Biochemist: The target is a tail terminator from Methylobacteriaceae: MPSKREQVIEAVAALVKAALPKAAHYRNEVKQRTIPTNGYVNVDDGDPGDPEVTLNPTTWIYEHELPVEVAANAYGTKTAEQRLDAMLQAIGGAVAADRTLGGLCDYLQVSAAATEPLTAEGAKVSRLAVVGITAVYGTTDPLN

The starting antibody Fv, numbered sequentially along each chain, is: VH: QITLKESGPTLVKPTQTLTLTCTVSGFSLRLYGIHWIRQPPGKALEWLGVIYTNRGTNYNAAFMSRLTITKDNSKNQVVLTMNNMDPVDTATYYCARFNKYMQAALYWGQGTLVTVSS VL: DIQMTQSPSSLSASVGDRVTITCKASQDISSWLAWYQQKPGKAPKLLIYDASIRHTGVPDRFSGSGYGTDFTFTISSLQPEDIATYFCQQGYSSEYTFGQGTKLEIK

Here is the predicted structure of the unmutated complex.
């Protein structure tokens, strides 16, 4: 049975994949050259950070922010900006619809995205955003 | 606005340990990794290493025995530590944020010159 | 590691001239090559990535080409503000390496 940390990461990745089923999905990808027609999503494990410890019973509480990289290109009559915005709205909607990952975490939040262009003029235009998805969860053991 | 700024001593004696701090603004260290790059006067840039969002690190093999990169996400600070400095380590030190798709440094600090001499 | 060799090491040209700088990688790096401009006392500025793609805001007179081991950077019509040192950089390996630079001066 995976650790609570691993279960949370897998559930966030699954939530994003369900929101964007046609996009290409990766985990901890360090290099990506090509953005597929239906876009690209990469979920990084992130850093759970230092926990808050409570008593009765002893619980380690993490605010674990996972970087989610989202990229789109222009296609048909839609610009890369428009398509990226639609992907970000889909992720935001999915988080809003399941703020606890089915009870796996106490709550889930998303941060505002920052975007940047990836391509020159005259060809398909691409854009990238990085969104933070923060899961707050407790465990009885820092390694569980 | 994205900014990076290097700070630390400008003069270090041979054998001493250099500690430089990169302070970032306009983005989160929880979402982006930070690289260190140096440039000896009149010479080529040398990539030193990176700290990733998950605190994993990757170092240039030539420096890995004496190089450590750490960070404090809440303070927006990345710290470079380099042991056993030698006059050949005199260089301008930069921190930078790479773009993964470009595999290139898109945002750079202004750099800080570190001189290693007696 | 991957060695990047630039040629020439320095170059003088007149305003309006076409300037060409080459960069050779010690192994096949596909198109993972970037070009930077660096003015004295300043950090490098990214001009070209993926061998040929101009970064946003970079004037059209700057261009790049190449694949594999041989890469070319061109300024189609040299301007006075283009006085700088130019570097290539491979991004194929996570242990990034840079060319030694080409110092560009105007006659």
């Amino acid at each position: 049975m995976p650790s609570k940390r691993e279960q949370v990461i897998e559930a966030v990745a699954a939530l994003v994949k369900a929101a964007l089923p046609k996009a290409a999905h990766y985990r901890n990808e360090v290099k990506q050259r090509t953005i597929p027609t239906n876009g690209y999503v990469n979920v990084d494990d992130g850093d759970p950070g230092d926990p808050e410890v409570t008593l009765n019973p002893t619980t380690w509480i993490y605010e674990h922010e996972l970087p989610v990289e989202v990229a789109a290109n222009a296609y048909g009559t839609k610009t890369a900006e428009q398509r990226l915005d639609a992907m970000l709205q889909a992720i935001g909607g999915a988080v809003a619809a399941d703020r606890t990952l089915g009870g796996l975490c106490d709550y889930l939040q998303v941060s505002a995205a920052a975007t940047e262009p990836l391509t020159a003029e005259g060809a398909k235009v691409s854009r990238l955003a990085v969104v933070g998805i923060t899961a707050v969860y407790g465990t009885t053991d820092p390694l569980n | 606005q994205i900014t990076l700024k290097e700070s630390g001593p400008t003069l270090v004696k041979p054998t001493q340990t250099l500690t430089l701090t990169c302070t970032v603004s306009g983005f989160s260290l929880r979402l982006y990794g930070i690289h260190w790059i140096r440039q000896p006067p009149g010479k080529a840039l040398e990539w030193l290493g990176v700290i990733y969002t998950n605190r994993g690190t990757n170092y240039n093999a030539a420096f890995m025995s004496r190089l450590t990169i750490t960070k404090d996400n809440s303070k927006n600070q990345v710290v470079l530590t380099m042991n056993n400095m030698d006059p050949v380590d005199t260089a301008t030190y930069y921190c930078a944020r790479f773009n993964k798709y470009m595999q290139a440094a898109l945002y750079w600090g202004q750099g800080t010159l570190v001189t290693v001499s007696s | 590691d991957i060695q990047m060799t630039q040629s020439p090491s320095s170059l003088s040209a007149s305003v309006g001239d076409r300037v060409t700088i080459t960069c050779k990688a010690s192994q096949d790096i596909s198109s993972w090559l970037a070009w930077y401009q660096q003015k004295p006392g300043k950090a490098p500025k990214l001009l070209i990535y993926d061998a040929s793609i101009r970064h946003t805001g970079v004037p059209d007179r700057f261009s790049g080409s190449g694949y594999g081991t041989d890469f070319t950077f061109t300024i189609s019509s040299l301007q006075p503000e283009d006085i700088a040192t130019y570097f290539c950089q491979q991004g194929y390996s996570s242990e990034y390496t840079f060319g030694q630079g080409t110092k560009l001066e105007i006659k």

All structures and binding effects here are model predictions, and experiments might show something different.

What does VL Y49M do?

Structural biologist: Predicted binding is about unchanged, so the starting design remains the baseline. This framework tyrosine hydrogen-bonds to the backbone of target L118 and T119, while methionine makes no lasting contact. New bonds from VH Y101 and Q103 to the target backbone may compensate, although VH N99 loses its bond to target E116.

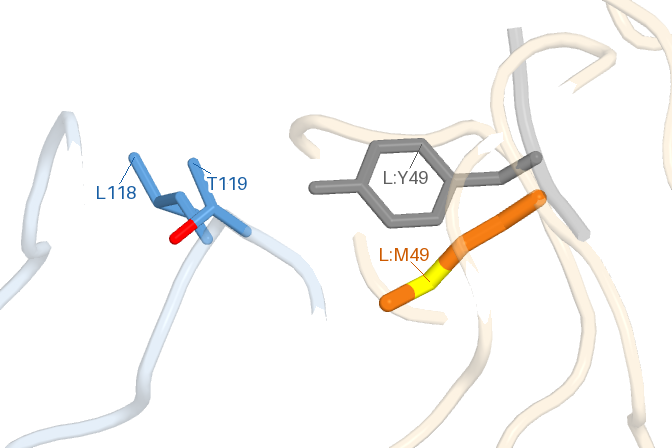
VL Y49M near target L118 and T119, with the old side chain gray, the new one orange and target residues blue. Each close-up shows one of several predicted models, with close polar atoms joined by dashes; only those that persist from model to model count as bonds in the text.

Biochemist: And VH K100R, in CDR-H3?

Structural biologist: It brings a predicted loss. Lysine forms a salt bridge with target E69, bonds to the E29 backbone and lies against V30 and K31. The arginine design cannot be placed reliably, but since it keeps the charge, lysine's slimmer tip probably matters too.

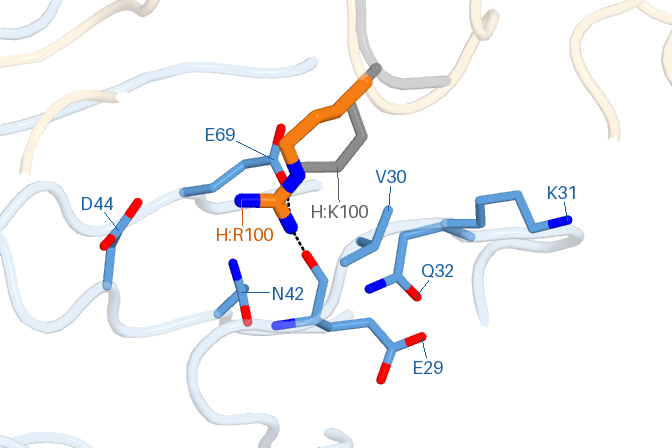
VH K100R with target E29, V30, K31 and E69.

Biochemist: What about VH K100Y/VL S31W?

Structural biologist: The predicted loss is large, again with an uncertain binding geometry. Tyrosine cannot form the salt bridge to target E69, a plausible cause. VL S31 in CDR-L1 has no stable contact to lose, but a bulky tryptophan there could also contribute.

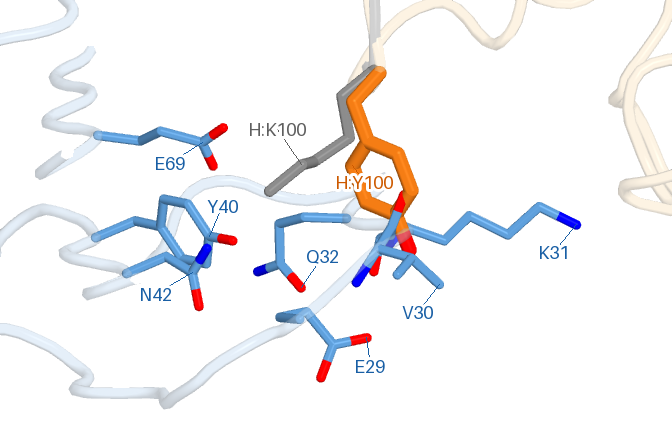
VH K100Y overlaid on the baseline pose, near target E29, Y40 and E69.

Biochemist: How does VL I53T fare?

Structural biologist: There is no real predicted change. The CDR-L2 isoleucine rests on target A120, whereas threonine only grazes T119, so that small hydrophobic contact seems dispensable.

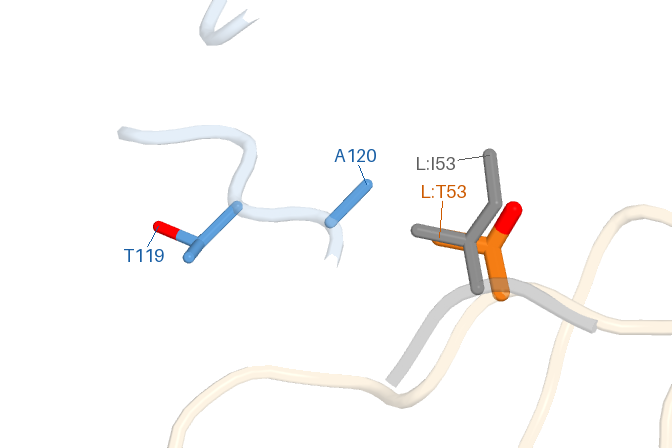
VL I53T beside target T119 and A120.

Biochemist: What happens with VH Y101L/VL I53Y?

Structural biologist: A predicted gain makes this the baseline. In CDR-H3, tyrosine touches target Q32 and L118, while leucine settles among I35, Y40, L118, R127 and L128, a largely hydrophobic patch suited to a branched aliphatic side chain. VL Y53 reaches target K124 as well as A120, and VL D50 gains a salt bridge to that lysine. Either replacement could be responsible.

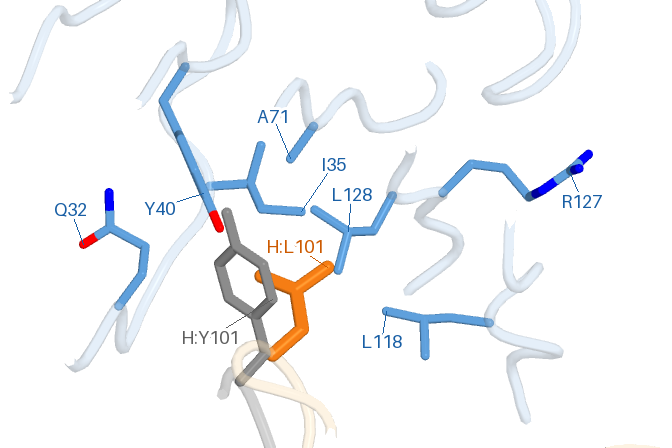
VH Y101L among target Q32, I35, Y40, L118, R127 and L128.

Biochemist: And VH L101Y/VL Y53N?

Structural biologist: That pair gives a predicted loss. VH Y101 keeps target I35 and L118 but trades Y40, R127 and L128 for Q32 and R33. VL N53 touches only target A120, and the VL D50 salt bridge disappears. Both sites shift, so their effects cannot be separated.

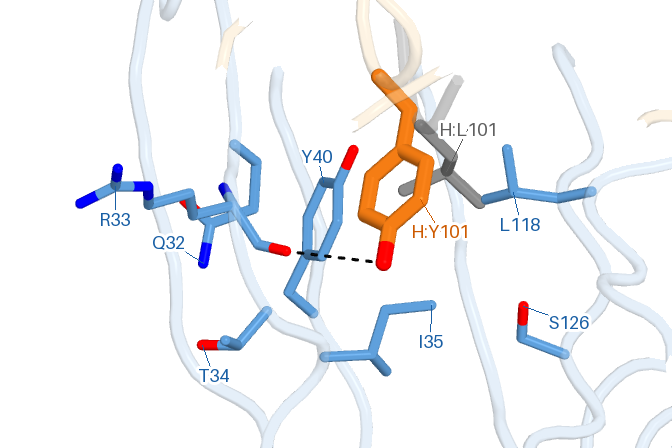
VH L101Y with target Q32, R33, I35 and L118.

Biochemist: What does VL S93E do in CDR-L3?

Structural biologist: Predicted binding stays level, and the serine is retained. It only brushes target K31, and glutamate finds no stable partner despite that nearby positive charge.

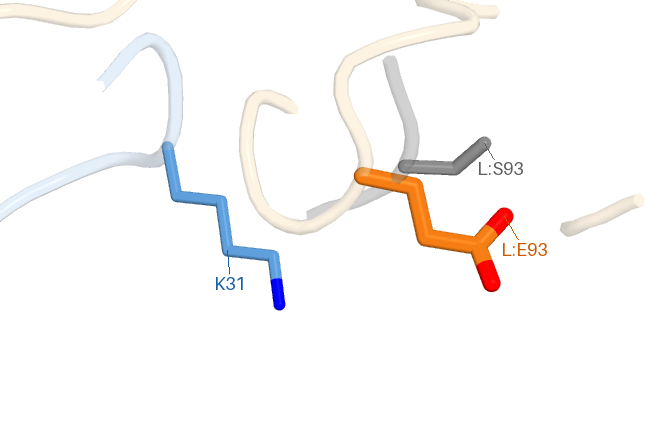
VL S93E near target K31.

Biochemist: What about VH Q103G, in CDR-H3?

Structural biologist: It produces a large predicted gain and joins the baseline. Glutamine leans on target K31, while glycine hardly meets Q32, so the benefit seems indirect. VH K100 now packs against target E29 and hydrogen-bonds to Y40, and the VH L101 backbone bonds to target Q32, although VL Y92 loses its bond to target K31. Removing the side chain may let the two loops fit together more closely.

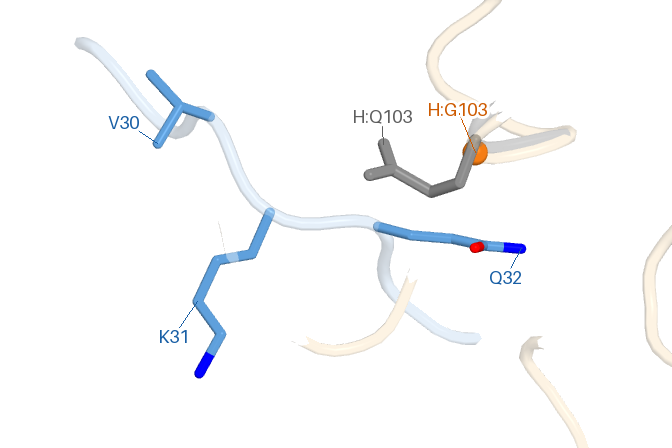
VH Q103G beside target V30, K31 and Q32.

Biochemist: How does VH L101Y behave alone?

Structural biologist: It shows a predicted loss. Tyrosine keeps the backbone bond to target Q32 and contact with I35 and L128, exchanging R127 for Y40 and L118. VH K100 also stops packing against target E29. Tyrosine has no shortage of contacts, so the preference for leucine probably reflects shape.

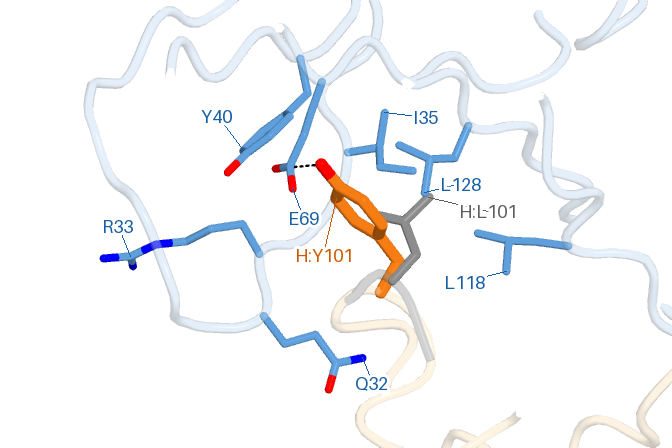
VH L101Y among target Q32, I35, Y40, L118 and L128.

Biochemist: And VH N54H/VL G91H?

Structural biologist: The result is a predicted loss. In CDR-H2, histidine sits on target G46 just as asparagine does. In CDR-L3, VL H91 adds packing and a hydrogen bond with target Q32, but VL W32 loses its hold on target Q32 and R33. The added ring may displace the tryptophan, though neither replacement is isolated.

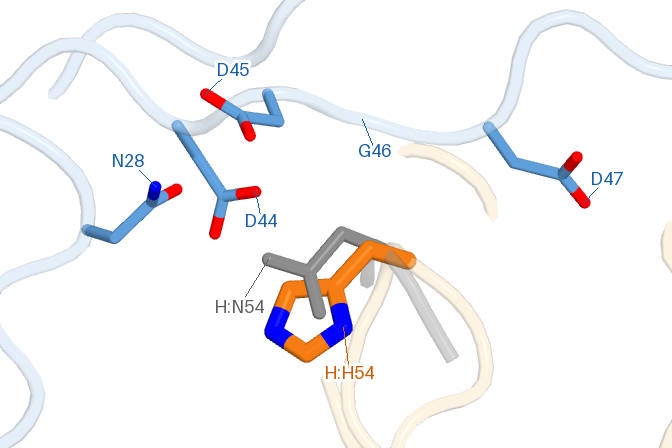
VH N54H near target D44, D45, G46 and D47.

Biochemist: What comes of VH M102I/VL Y49G?

Structural biologist: Neither gain nor loss is predicted, so the baseline stands. Either side chain at VH 102 in CDR-H3 merely skims target Q32. VL G49 gives up the bond to the target T119 backbone, again suggesting that the tyrosine is optional. VH K100 loses its bond to target Y40 but adds packing against E69.

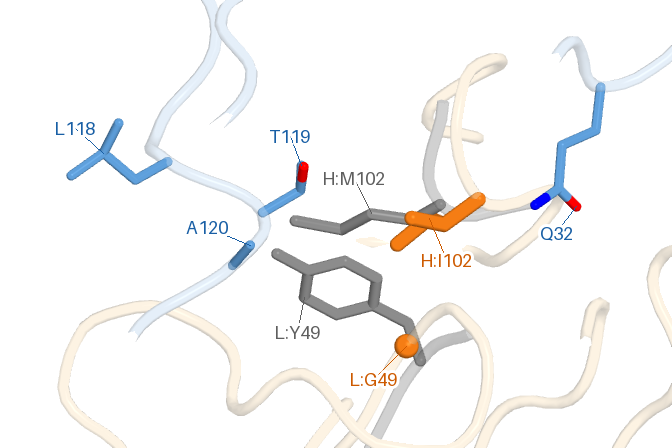
VH M102I/VL Y49G with target Q32, L118, T119 and A120.

Biochemist: What about VH L101I?

Structural biologist: The prediction is essentially a tie, and leucine stays. Isoleucine preserves the backbone bond to target Q32 and the packing on I35 and L128, with A71 replacing R127. This patch appears to accept either branched aliphatic shape.

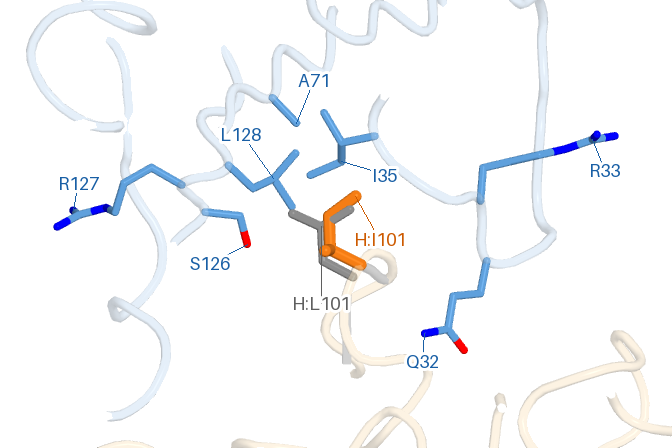
VH L101I among target Q32, I35, A71, R127 and L128.

Biochemist: And the same replacement in CDR-H1, VH L31I?

Structural biologist: Here it causes a predicted loss. Leucine spans target E65, P67 and V130 on the strands, whereas isoleucine misses E65. Branching nearer the backbone may fit this surface less well. The bond from VH N99 to target E116 also goes, as does VL W32's contact with target R33.

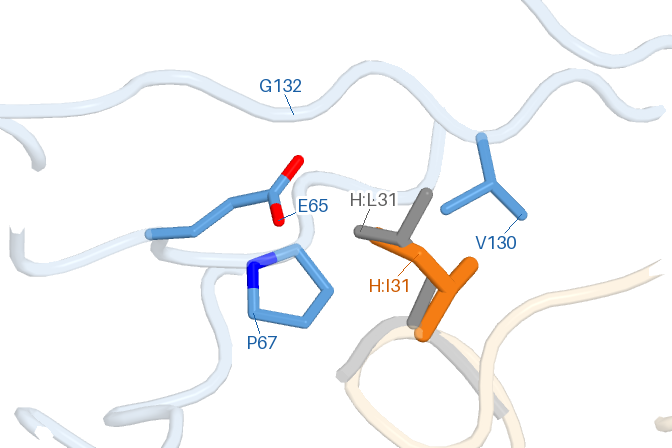
VH L31I against target E65, P67 and V130.

Biochemist: How does VH Y52F/VL W32D do?

Structural biologist: A loss is predicted. In CDR-H2, phenylalanine lacks the tyrosine's contact with target V30. In CDR-L1, aspartate replaces tryptophan's packing on target Q32 and R33 with salt bridges to K31 and R33. Meanwhile, CDR-H3 loses its bonds to target Y40 and Q32. The new charge pairs apparently cannot offset the combined changes.

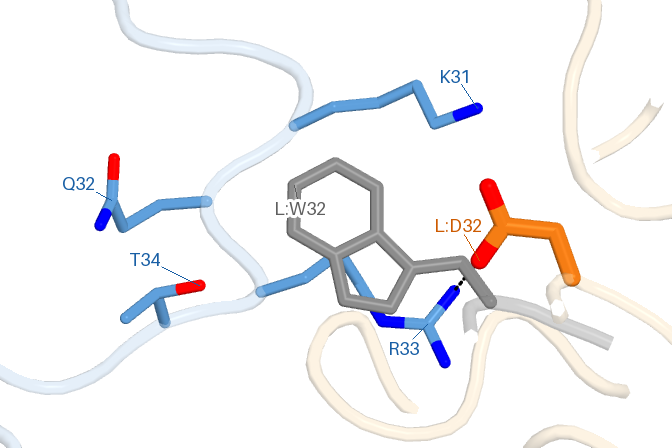
VL W32D beside target K31, Q32 and R33.

Biochemist: What does VH G103N do?

Structural biologist: It leads to a predicted loss. Asparagine, like glycine, scarcely reaches target Q32, but VH K100 gives up its packing on target E29 and its bond to Y40, touching K31 instead. As with glutamine, a side chain here seems to disturb the loop's fit.

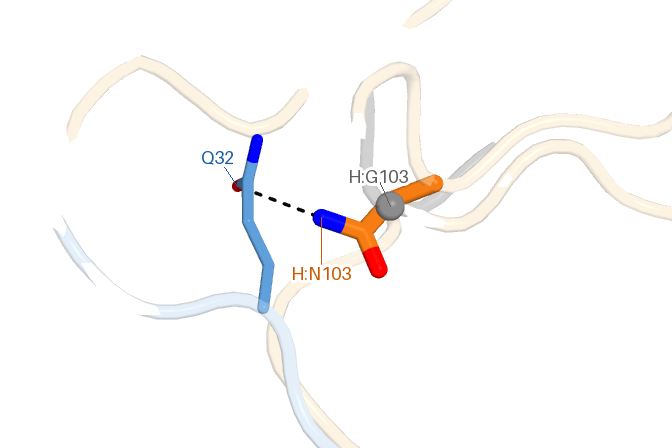
VH G103N near target Q32.

Biochemist: And VH R30K/VL W32D?

Structural biologist: This design registers a predicted loss. At VH 30 in CDR-H1, both residues only graze target E65 and P67. VL D32 loses the packing on target Q32 and R33, this time without forming salt bridges. Losing the broad aromatic surface is the likelier cause, though W32D never appears alone.

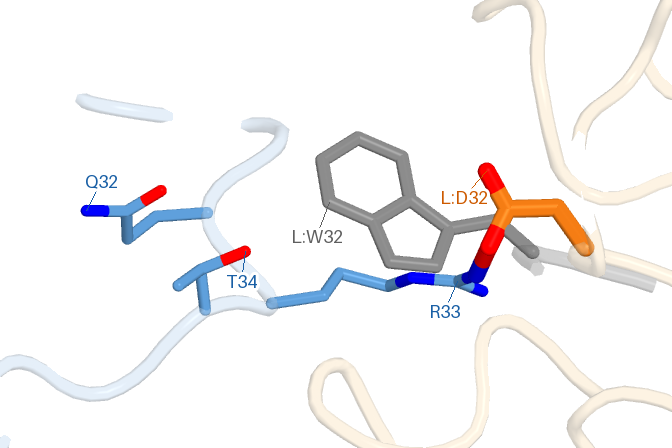
VL W32D with target Q32, R33 and T34.

Biochemist: What about VH L101Y/G103Q?

Structural biologist: Together they give a large predicted loss. VH Y101 keeps only target I35, losing R127, L128 and the backbone bond to Q32. VH Q103 touches target K31 and bonds to the V30 backbone, while VH K100 loses its bond to target Y40. This agrees with the single replacements at both positions.

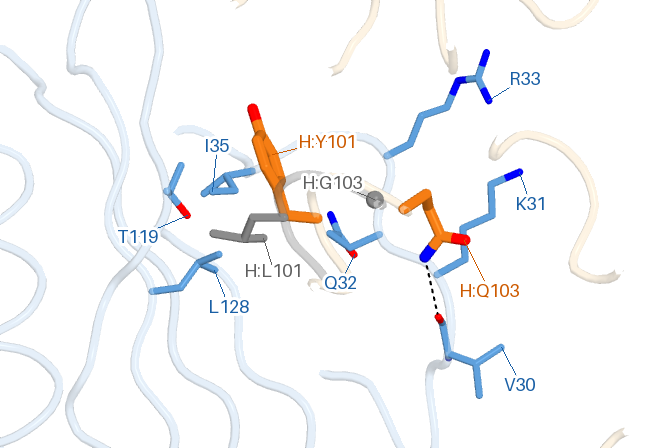
VH L101Y/G103Q among target V30, K31, Q32, I35 and L128.

Biochemist: Which design is best overall?

Structural biologist: The one carrying VH Y101L/Q103G and VL I53Y, a large predicted gain over the start with a confidently modelled interface: VH: QITLKESGPTLVKPTQTLTLTCTVSGFSLRLYGIHWIRQPPGKALEWLGVIYTNRGTNYNAAFMSRLTITKDNSKNQVVLTMNNMDPVDTATYYCARFNKLMGAALYWGQGTLVTVSS VL: DIQMTQSPSSLSASVGDRVTITCKASQDISSWLAWYQQKPGKAPKLLIYDASYRHTGVPDRFSGSGYGTDFTFTISSLQPEDIATYFCQQGYSSEYTFGQGTKLEIK

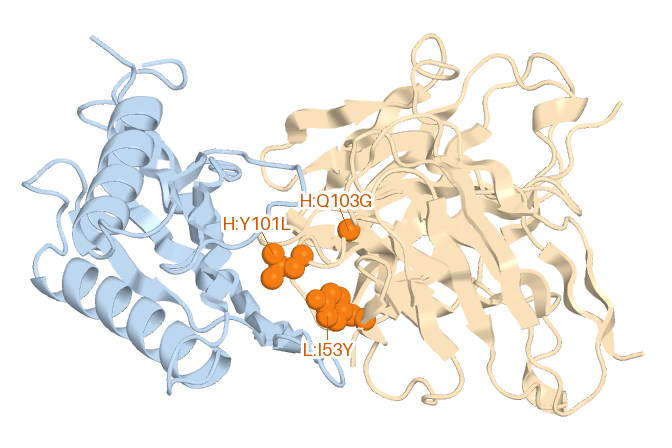
The whole final complex, with the target pale blue, the binder pale orange and side chains that differ from the start as orange spheres.

Biochemist: What does this target want from a binder?

Structural biologist: The predictions favor a CDR-H3 with lysine at VH 100 to pair with target E69, leucine or isoleucine at VH 101 against target I35 and L128, and glycine at VH 103, probably to make room. They also favor leucine at VH 31 across target E65, P67 and V130 and, less certainly, tryptophan at VL 32 against target Q32 and R33. VH R55 and R97 form modelled salt bridges with target D47 and E116, respectively, though no replacement probes them.

VL 49, VL 93 and VH 102 look tolerant, and the separate value of VL Y53 is unresolved. The predictions argue against arginine at VH 100, tyrosine at VH 101, amide side chains at VH 103 and isoleucine at VH 31. Paired replacements also cast doubt on tyrosine at VH 100, histidine at VL 91 and aspartate at VL 32. Overall, they favor a close fit in shape over extra polar contacts.